Biochemist: The target is a ferredoxin from Actinomycetes: MARWSLEVDRDTCVGSGMCVSIAPDHFRLDAGTAEPVDGSVDPDDAVLEAAESCPMEAILVRDAAGERLAPEL

The starting binder is an antibody Fv: VH: QVQLQQSGAELVKPGASVKLSCTPSGFTDDKYTIQWVKQRPEQGLEWIGRILPLKGSTKYDPKFQGKATITADTSSNTAYLQLSSLTSEDTAVYYCASNDLSRGSGLGLEYWGQGTTVTVSS VL: DIEMTQSPSSLGVSVGEKVTMSCKSSQNLLRDIDGRYVLAWYQQKPGQSPKLLIYWASTRASGVPDRFTGTGSGTDFTLTISSVKAEDLAVYYCQQNYGNRYTFGAGTKLELK

Predicted complex (target, then binder):
């Protein structure tokens, strides 16, 4: 039951495609911006890597308690 | 036309600190990075780190952790590189560079400042 | 961290010759969904700032002459100058940018014989 929440700030996103390359099960491009396949995901390091690799840091990952997991401050 | 204007040359003593500036102009939005690159005399390019001014977040090459601090001031639209505990190994030209993430040449560093020479005198 | 290895360190050429230089990464460079590797090439002429030549391994930046060609995939990349001009005397650097971290190769210096 310890699922993570996954959000993409679509106004910030530039559609680099890095998140889809890194975590293809969790992100897709829609109209030139990234969006999560599902906003609630099982823990997966690929999701953290995608958030850390986004050029605009548009991906936010939180744990079940709402604490930020990625990107690191 | 995007331009990156860097501050002037610095002559500093060992053990001191120095703060270099980079002021971008000509970007059409706030979706760009400011990167810092070191080049010692007759040596190659070394990436120091970058700041994403929109978020204030930074990343550093591990070799520069503790040596370099990158900041940005939104009121002056200027990024800074502070170098601490200077030694002769810090004598170099320091470039700022940028990629425009909205219109860019991918993640390549399309825009470069003129460079700032720092000389650490013995 | 990803290491970038360039070879040769220097290369003597005559005007009009074809030149190739190599860049190798310590791991496969991640490509985006369009098949583009996160690999760039830069030219630095004496006394000047670096200039972006090639991005995504093979795409020429604006204003770069078509005699410059980037190729390669995975870990192995090549910059080719089909017919060297005197103005091409410079040091050439490759660079990767995975994970918002940039790594430069040590450079290949192009000199006249």
């Amino acid at each position: 039951m310890a699922r993570w929440s996954l959000e993409v700030d679509r106004d910030t996103c530039v559609g680099s495609g890095m998140c889809v390359s890194i975590a293809p099960d969790h992100f897709r491009l829609d109209a030139g911006t990234a969006e999560p396949v599902d906003g609630s995901v099982d823990p997966d390091d690929a999701v953290l890597e995608a958030a850390e690799s986004c050029p605009m840091e548009a991906i936010l990952v939180r744990d079940a308690a709402g604490e930020r997991l990625a990107p690191e401050l | 036309q995007v331009q990156l204007q860097q501050s002037g040359a610095e002559l500093v003593k060992p053990g001191a600190s120095v703060k270099l500036s980079c002021t971008p102009s000509g970007f059409t939005d706030d979706k760009y990075t400011i990167q810092w690159v070191k080049q010692r005399p007759e040596q190659g390019l070394e990436w120091i780190g970058r700041i994403l001014p929109l978020k204030g977040s930074t990343k550093y090459d591990p070799k520069f952790q503790g040596k370099a601090t990158i900041t940005a001031d939104t009121s002056s639209n200027t990024a800074y590189l502070q170098l601490s505990s200077l030694t002769s190994e810090d004598t170099a030209v320091y470039y700022c560079a940028s990629n425009d993430l909205s219109r860019g040449s991918g993640l390549g560093l399309e825009y470069w400042g003129q460079g700032t020479t720092v000389t650490v005198s013995s | 961290d990803i290491e970038m290895t360039q070879s040769p360190s220097s290369l003597g050429v005559s005007v009009g010759e074809k030149v190739t230089m190599s860049c190798k990464s310590s791991q496969n460079l991640l490509r985006d969904i369009d098949g583009r590797y996160v690999l760039a090439w830069y030219q630095q002429k004496p006394g000047q700032s670096p200039k972006l030549l090639i991005y995504w391994a093979s795409t020429r930046a604006s204003g770069v002459p078509d005699r410059f060609t980037g190729t390669g995939s995975g870990t192995d990349f090549t910059l080719t100058i089909s017919s060297v001009k005197a103005e091409d005397l410079a040091v050439y650097y490759c660079q990767q940018n995975y994970g918002n971290r940039y790594t430069f190769g040590a450079g290949t210096k192009l000199e006249l014989k």

How does it sit?

Structural biologist: Every structure and every effect of a replacement here is inferred from computer predictions, not measured. Numbering runs sequentially along each chain, and binder residues are marked VH or VL. CDR-H2 faces acidic residues: VH R50 forms a salt bridge with target E57, and VH K59 with E52. VH L52, L101 and L107 together cover target P55 and M56. VL L30, V38 and Y98 gather around target M18, in a helix.

Biochemist: What happens with VH S57->H + VL Y98->R?

Structural biologist: The serine hydrogen-bonds to target E57; the tyrosine bonds to E49 and rests against M18 and I22. The mutant ranks far lower, with no reliable pose to show which replacement is responsible.

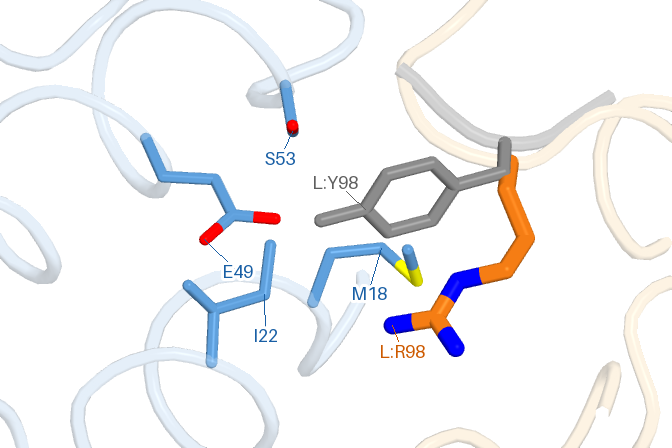
VL Y98->R overlaid on the earlier pose, with the old side chain gray, the new orange, and target M18, I22, E49 and S53 blue. Here and below, any dashes link polar atoms that lie close in one sampled model; the text counts only contacts that most of the models share.

Biochemist: And VH S102->I + VL N100->T?

Structural biologist: The serine grazes target V14, while the CDR-L3 asparagine hydrogen-bonds to the backbone of E52 and C54. The calculation strongly disfavors the pair and finds no dependable placement. Threonine may be too short for those bonds, though neither replacement is isolated.

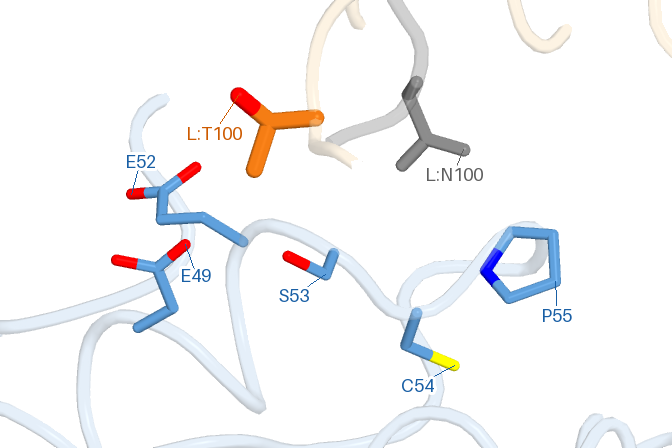
VL N100->T beside target E52, S53 and C54.

Biochemist: What about VH R50->T alone?

Structural biologist: That removes the arginine paired with target E57. The modelled interaction gets much weaker, and the pose becomes uncertain. A short, neutral side chain presumably cannot replace the salt bridge.

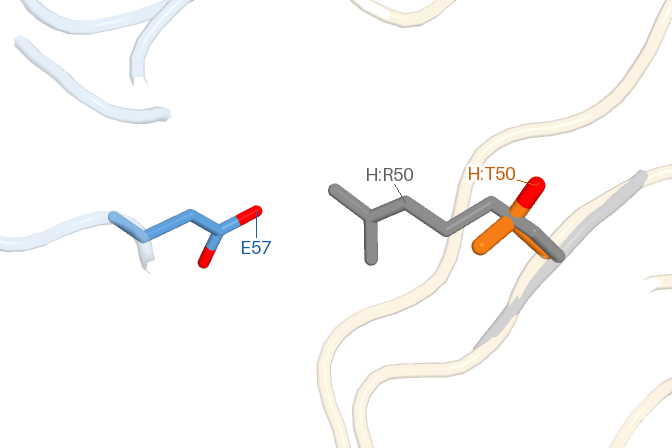
VH R50->T overlaid on the earlier pose, with target E57.

Biochemist: How does VH L54->I + VL R31->K fare?

Structural biologist: The leucine brushes target T12 and M56; the arginine's backbone bonds to S21. This mutant ranks higher and becomes the reference, the design that later mutants build on and are compared with. Lysine keeps the backbone bond, and isoleucine settles against M56, which may contribute.

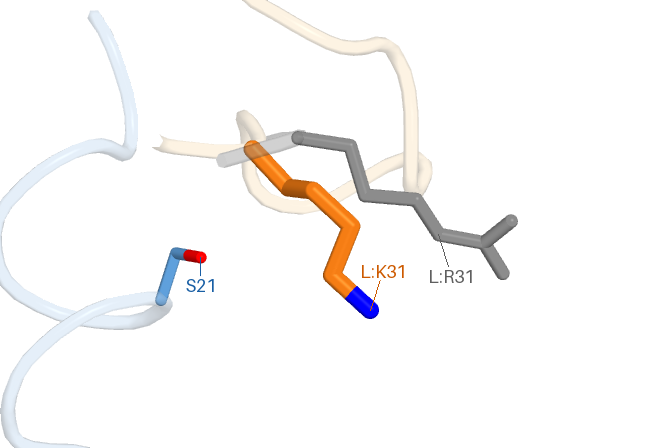
VL R31->K beside target S21.

Biochemist: And VH R50->N?

Structural biologist: Again the partner of target E57 is replaced. The mutant is expected to be a much weaker binder and has no trustworthy pose. Asparagine is polar, but probably lacks the necessary reach and charge.

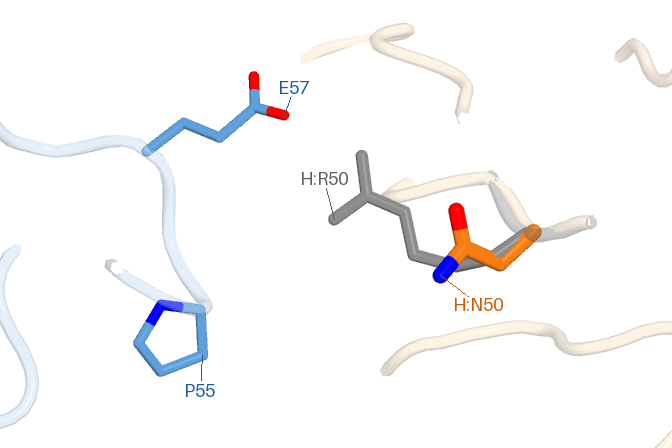
VH R50->N overlaid on the earlier pose, with target P55 and E57.

Biochemist: What of VL K31->Y + VL D32->W?

Structural biologist: In CDR-L1, the lysine's backbone bonds to target S21, and the aspartate skims S16, M18 and S21. The pair ranks lower. Tyrosine keeps that bond and reaches target M18 and S53, and tryptophan meets S16, but VL L30 and V38 lose their packing. The bulky rings may displace a better fit.

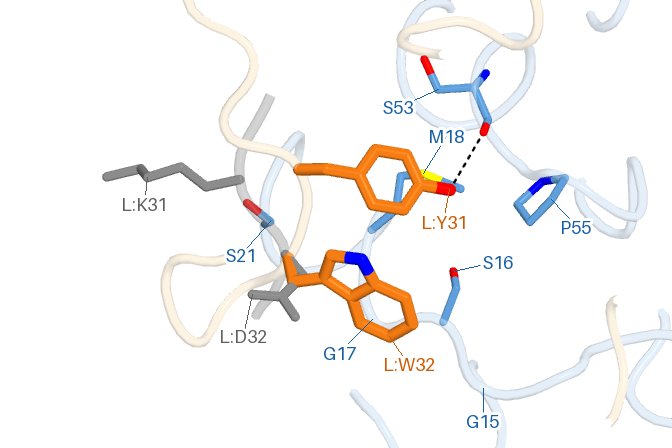
VL K31->Y + VL D32->W near target S16, M18, S21 and S53.

Biochemist: And VL L39->F + VL Y98->R?

Structural biologist: The leucine has no consistent target contact; the tyrosine now touches and hydrogen-bonds to E49. The calculation favors this mutant, making it the reference. Arginine forms a salt bridge with target E49, and the VL D32 backbone gains a bond to S21. Charge pairing plausibly helps, though phenylalanine could act indirectly.

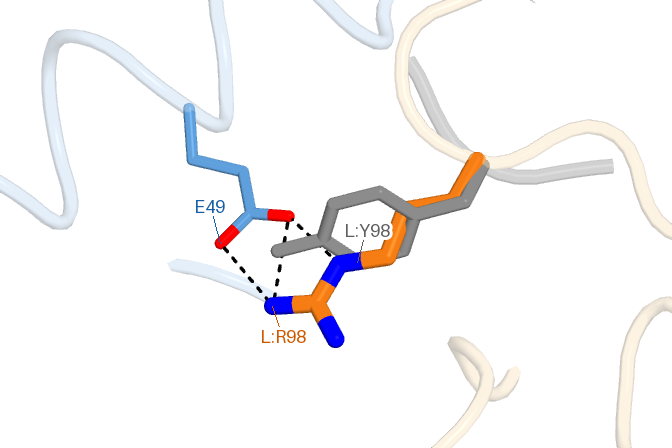
VL Y98->R beside target E49.

Biochemist: What does VL D32->L + VL G99->N do?

Structural biologist: Both old residues bond through their backbones, to target S21 and S53 respectively. The modelled interaction weakens. Leucine lies against target M18 and S21, and asparagine engages E52 and S53, but VL K31 loses its bond and VL I33 leaves G17 and V20. The loop may be shifting unfavorably.

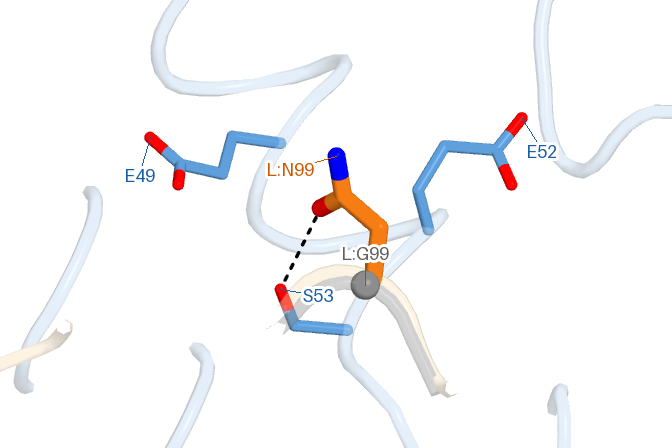
VL G99->N near target E49, E52 and S53.

Biochemist: And VL D32->P?

Structural biologist: The aspartate's backbone holds target S21. Proline ranks far lower, with no convincing pose. It lacks an amide hydrogen and restricts the backbone, either of which could disrupt this loop.

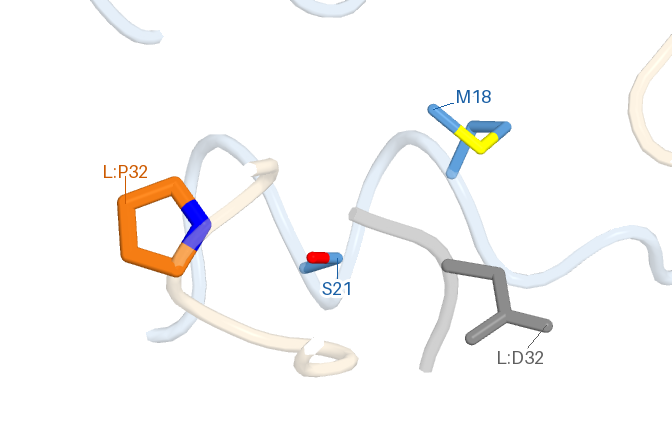
VL D32->P overlaid on the earlier pose, with target M18 and S21.

Biochemist: How about VH S57->T + VL L29->S?

Structural biologist: The serine bonds to target E57, and the leucine makes no lasting contact. The ranking is essentially unchanged, so the reference stays. Threonine preserves the bond, presumably through its own hydroxyl.

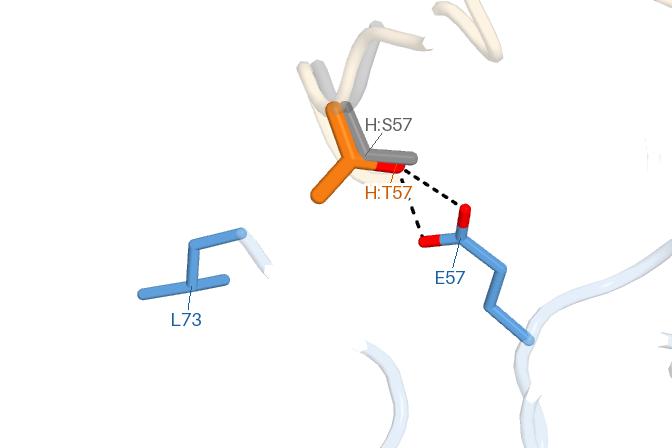
VH S57->T near target E57 and L73.

Biochemist: And VH R50->K + VL I33->T?

Structural biologist: The arginine pairs with target E57; the isoleucine nestles against G17, V20 and L29. The calculation disfavors this mutant. Lysine loses the bridge and merely grazes target P55, while threonine touches G17, V20 and S21. Charge alone seems insufficient for that bridge, although reduced hydrophobic packing could also cost something.

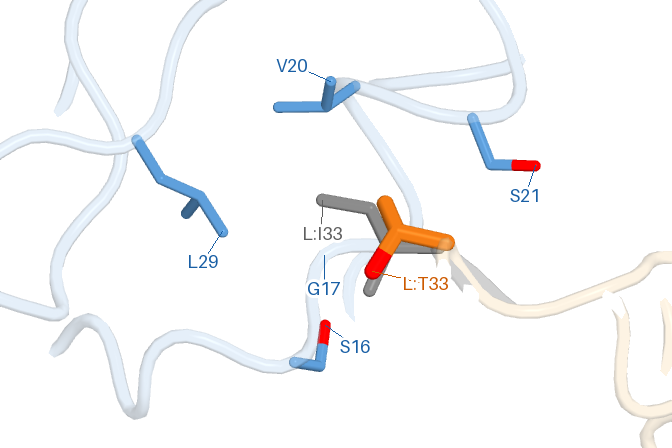
VL I33->T among target G17, V20, S21 and L29.

Biochemist: What about VH S57->H by itself?

Structural biologist: Serine offers target E57 a hydrogen bond. The mutant is expected to be a stronger binder and becomes the reference. Histidine both bonds to and packs against E57, which also gains a salt bridge from VH K59, probably outweighing lost packing by VH I54. This histidine and VL R98 ranked far lower together in the starting design, so background evidently matters; the contacts don't explain how.

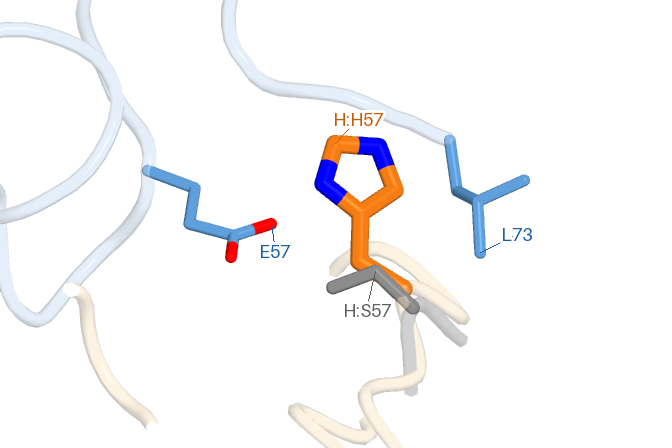
VH S57->H near target E57 and L73.

Biochemist: And VL D32->N?

Structural biologist: The aspartate has its backbone bond to target S21. Asparagine ranks lower despite keeping it. Across the interface, VH K59 loses its bridge to target E57, while VH K55 bonds to that residue's backbone. The aspartate's charge may matter, but local contacts give no explanation.

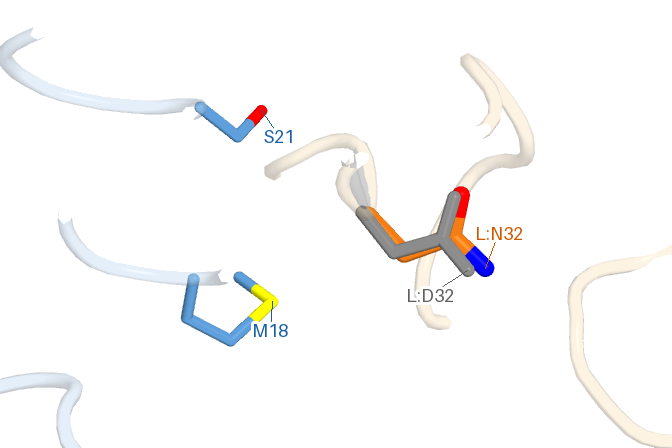
VL D32->N near target M18 and S21.

Biochemist: What comes of VH L52->H + VL G99->R?

Structural biologist: The leucine leans on target M56 and E57; the glycine's backbone bonds to S53. The modelled interaction gets weaker, even though histidine bonds to the target M56 backbone and arginine bridges to E49. Packing is lost between VH position 52 and E57, and between VH K31 and T12, perhaps outweighing those gains.

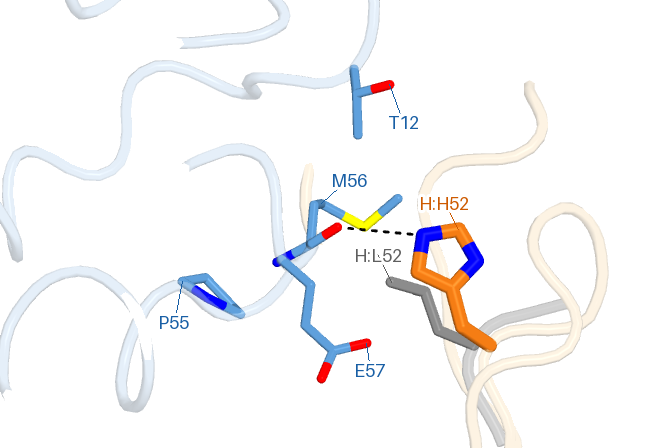
VH L52->H near target T12, P55, M56 and E57.

Biochemist: And VL D32->T + VL V38->P?

Structural biologist: The aspartate bonds to target S21, and the valine sits against M18. This pair is heavily disfavored by the calculation. Both new residues make only glancing contact, VL L30 leaves M18, and VL G99 loses its bond to S53. A distorted CDR-L1 is a plausible cause.

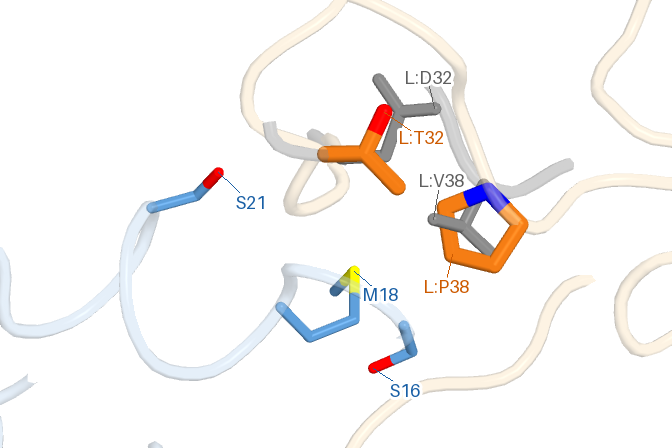
VL D32->T + VL V38->P near target S16, M18 and S21.

Biochemist: How does VH H57->S + VL L29->V compare?

Structural biologist: The histidine bonds to and presses against target E57; the leucine has no stable contact. The mutant ranks lower. Serine keeps the hydrogen bond, but that packing and the VH K59 bridge to E57 disappear, as does the VL D32 bond to S21. That fits histidine's earlier advantage, though valine may contribute.

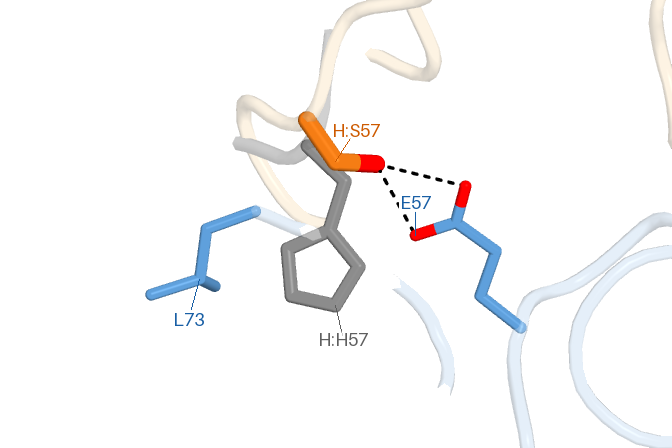
VH H57->S near target E57 and L73.

Biochemist: And VH G106->S + VH G108->D?

Structural biologist: Neither CDR-H3 glycine consistently touches the target. The mutant ranks higher and becomes the reference. The new residues make no regular contact either, but VH L107 gains packing on target M18, and VH K59 bonds to the E52 backbone. Replacing flexible glycines may steady the loop.

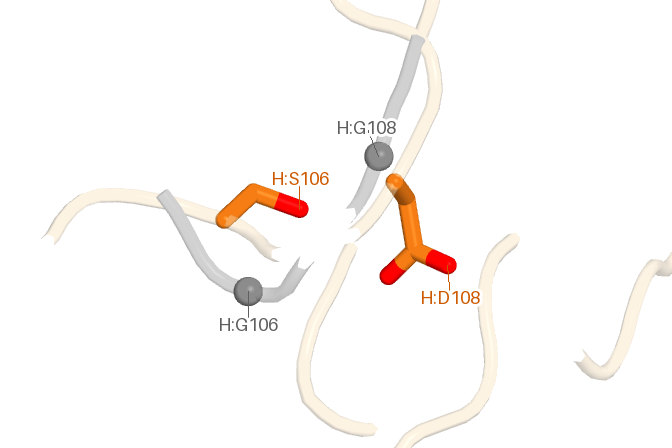
VH G106->S + VH G108->D, with no target residue close enough to draw.

Biochemist: Which design is best overall?

Structural biologist: That one, which ranks far above the start: VH: QVQLQQSGAELVKPGASVKLSCTPSGFTDDKYTIQWVKQRPEQGLEWIGRILPIKGHTKYDPKFQGKATITADTSSNTAYLQLSSLTSEDTAVYYCASNDLSRGSSLDLEYWGQGTTVTVSS VL: DIEMTQSPSSLGVSVGEKVTMSCKSSQNLLKDIDGRYVFAWYQQKPGQSPKLLIYWASTRASGVPDRFTGTGSGTDFTLTISSVKAEDLAVYYCQQNRGNRYTFGAGTKLELK

It carries VH L54->I + S57->H + G106->S + G108->D and VL R31->K + L39->F + Y98->R, and its interface is confidently predicted.

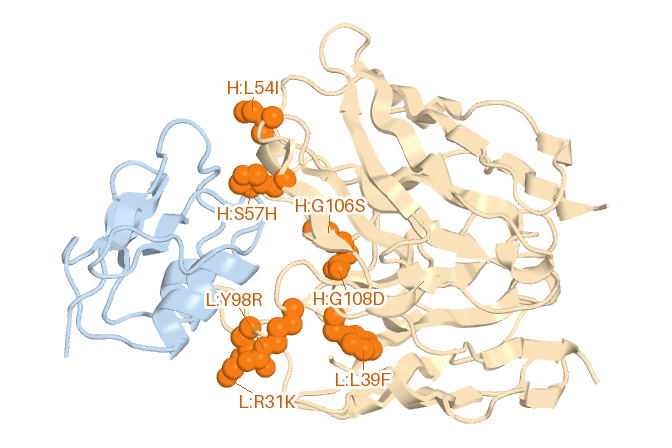
The final complex, with the target pale blue, the binder pale orange, and side chains that differ from the start as orange spheres.

Biochemist: So what does this target want from a binder?

Structural biologist: The predictions favor basic side chains facing its acidic ones: arginine at VH 50 for target E57, lysine at VH 59 for E52 and E57, lysine at VH 55 for D9, and arginine at VL 98 for E49. In this background, they prefer histidine at VH 57. Hydrophobic residues cover the rest: VH L52, L101 and L107 around target P55 and M56, VL L30 and V38 on M18, and VL I33 on V20. Hydrogen bonds involving backbone tie VL K31 and D32 to target S21, and VL G99 and N100 to E52 through C54.

The predictions argue against replacing VH R50 or VL D32, or putting proline in CDR-L1. Less certainly, since the replacements come in pairs, they disfavor bulky rings at VL 31 and 32 and larger residues at VL 99, where new contacts come with the loss of existing ones.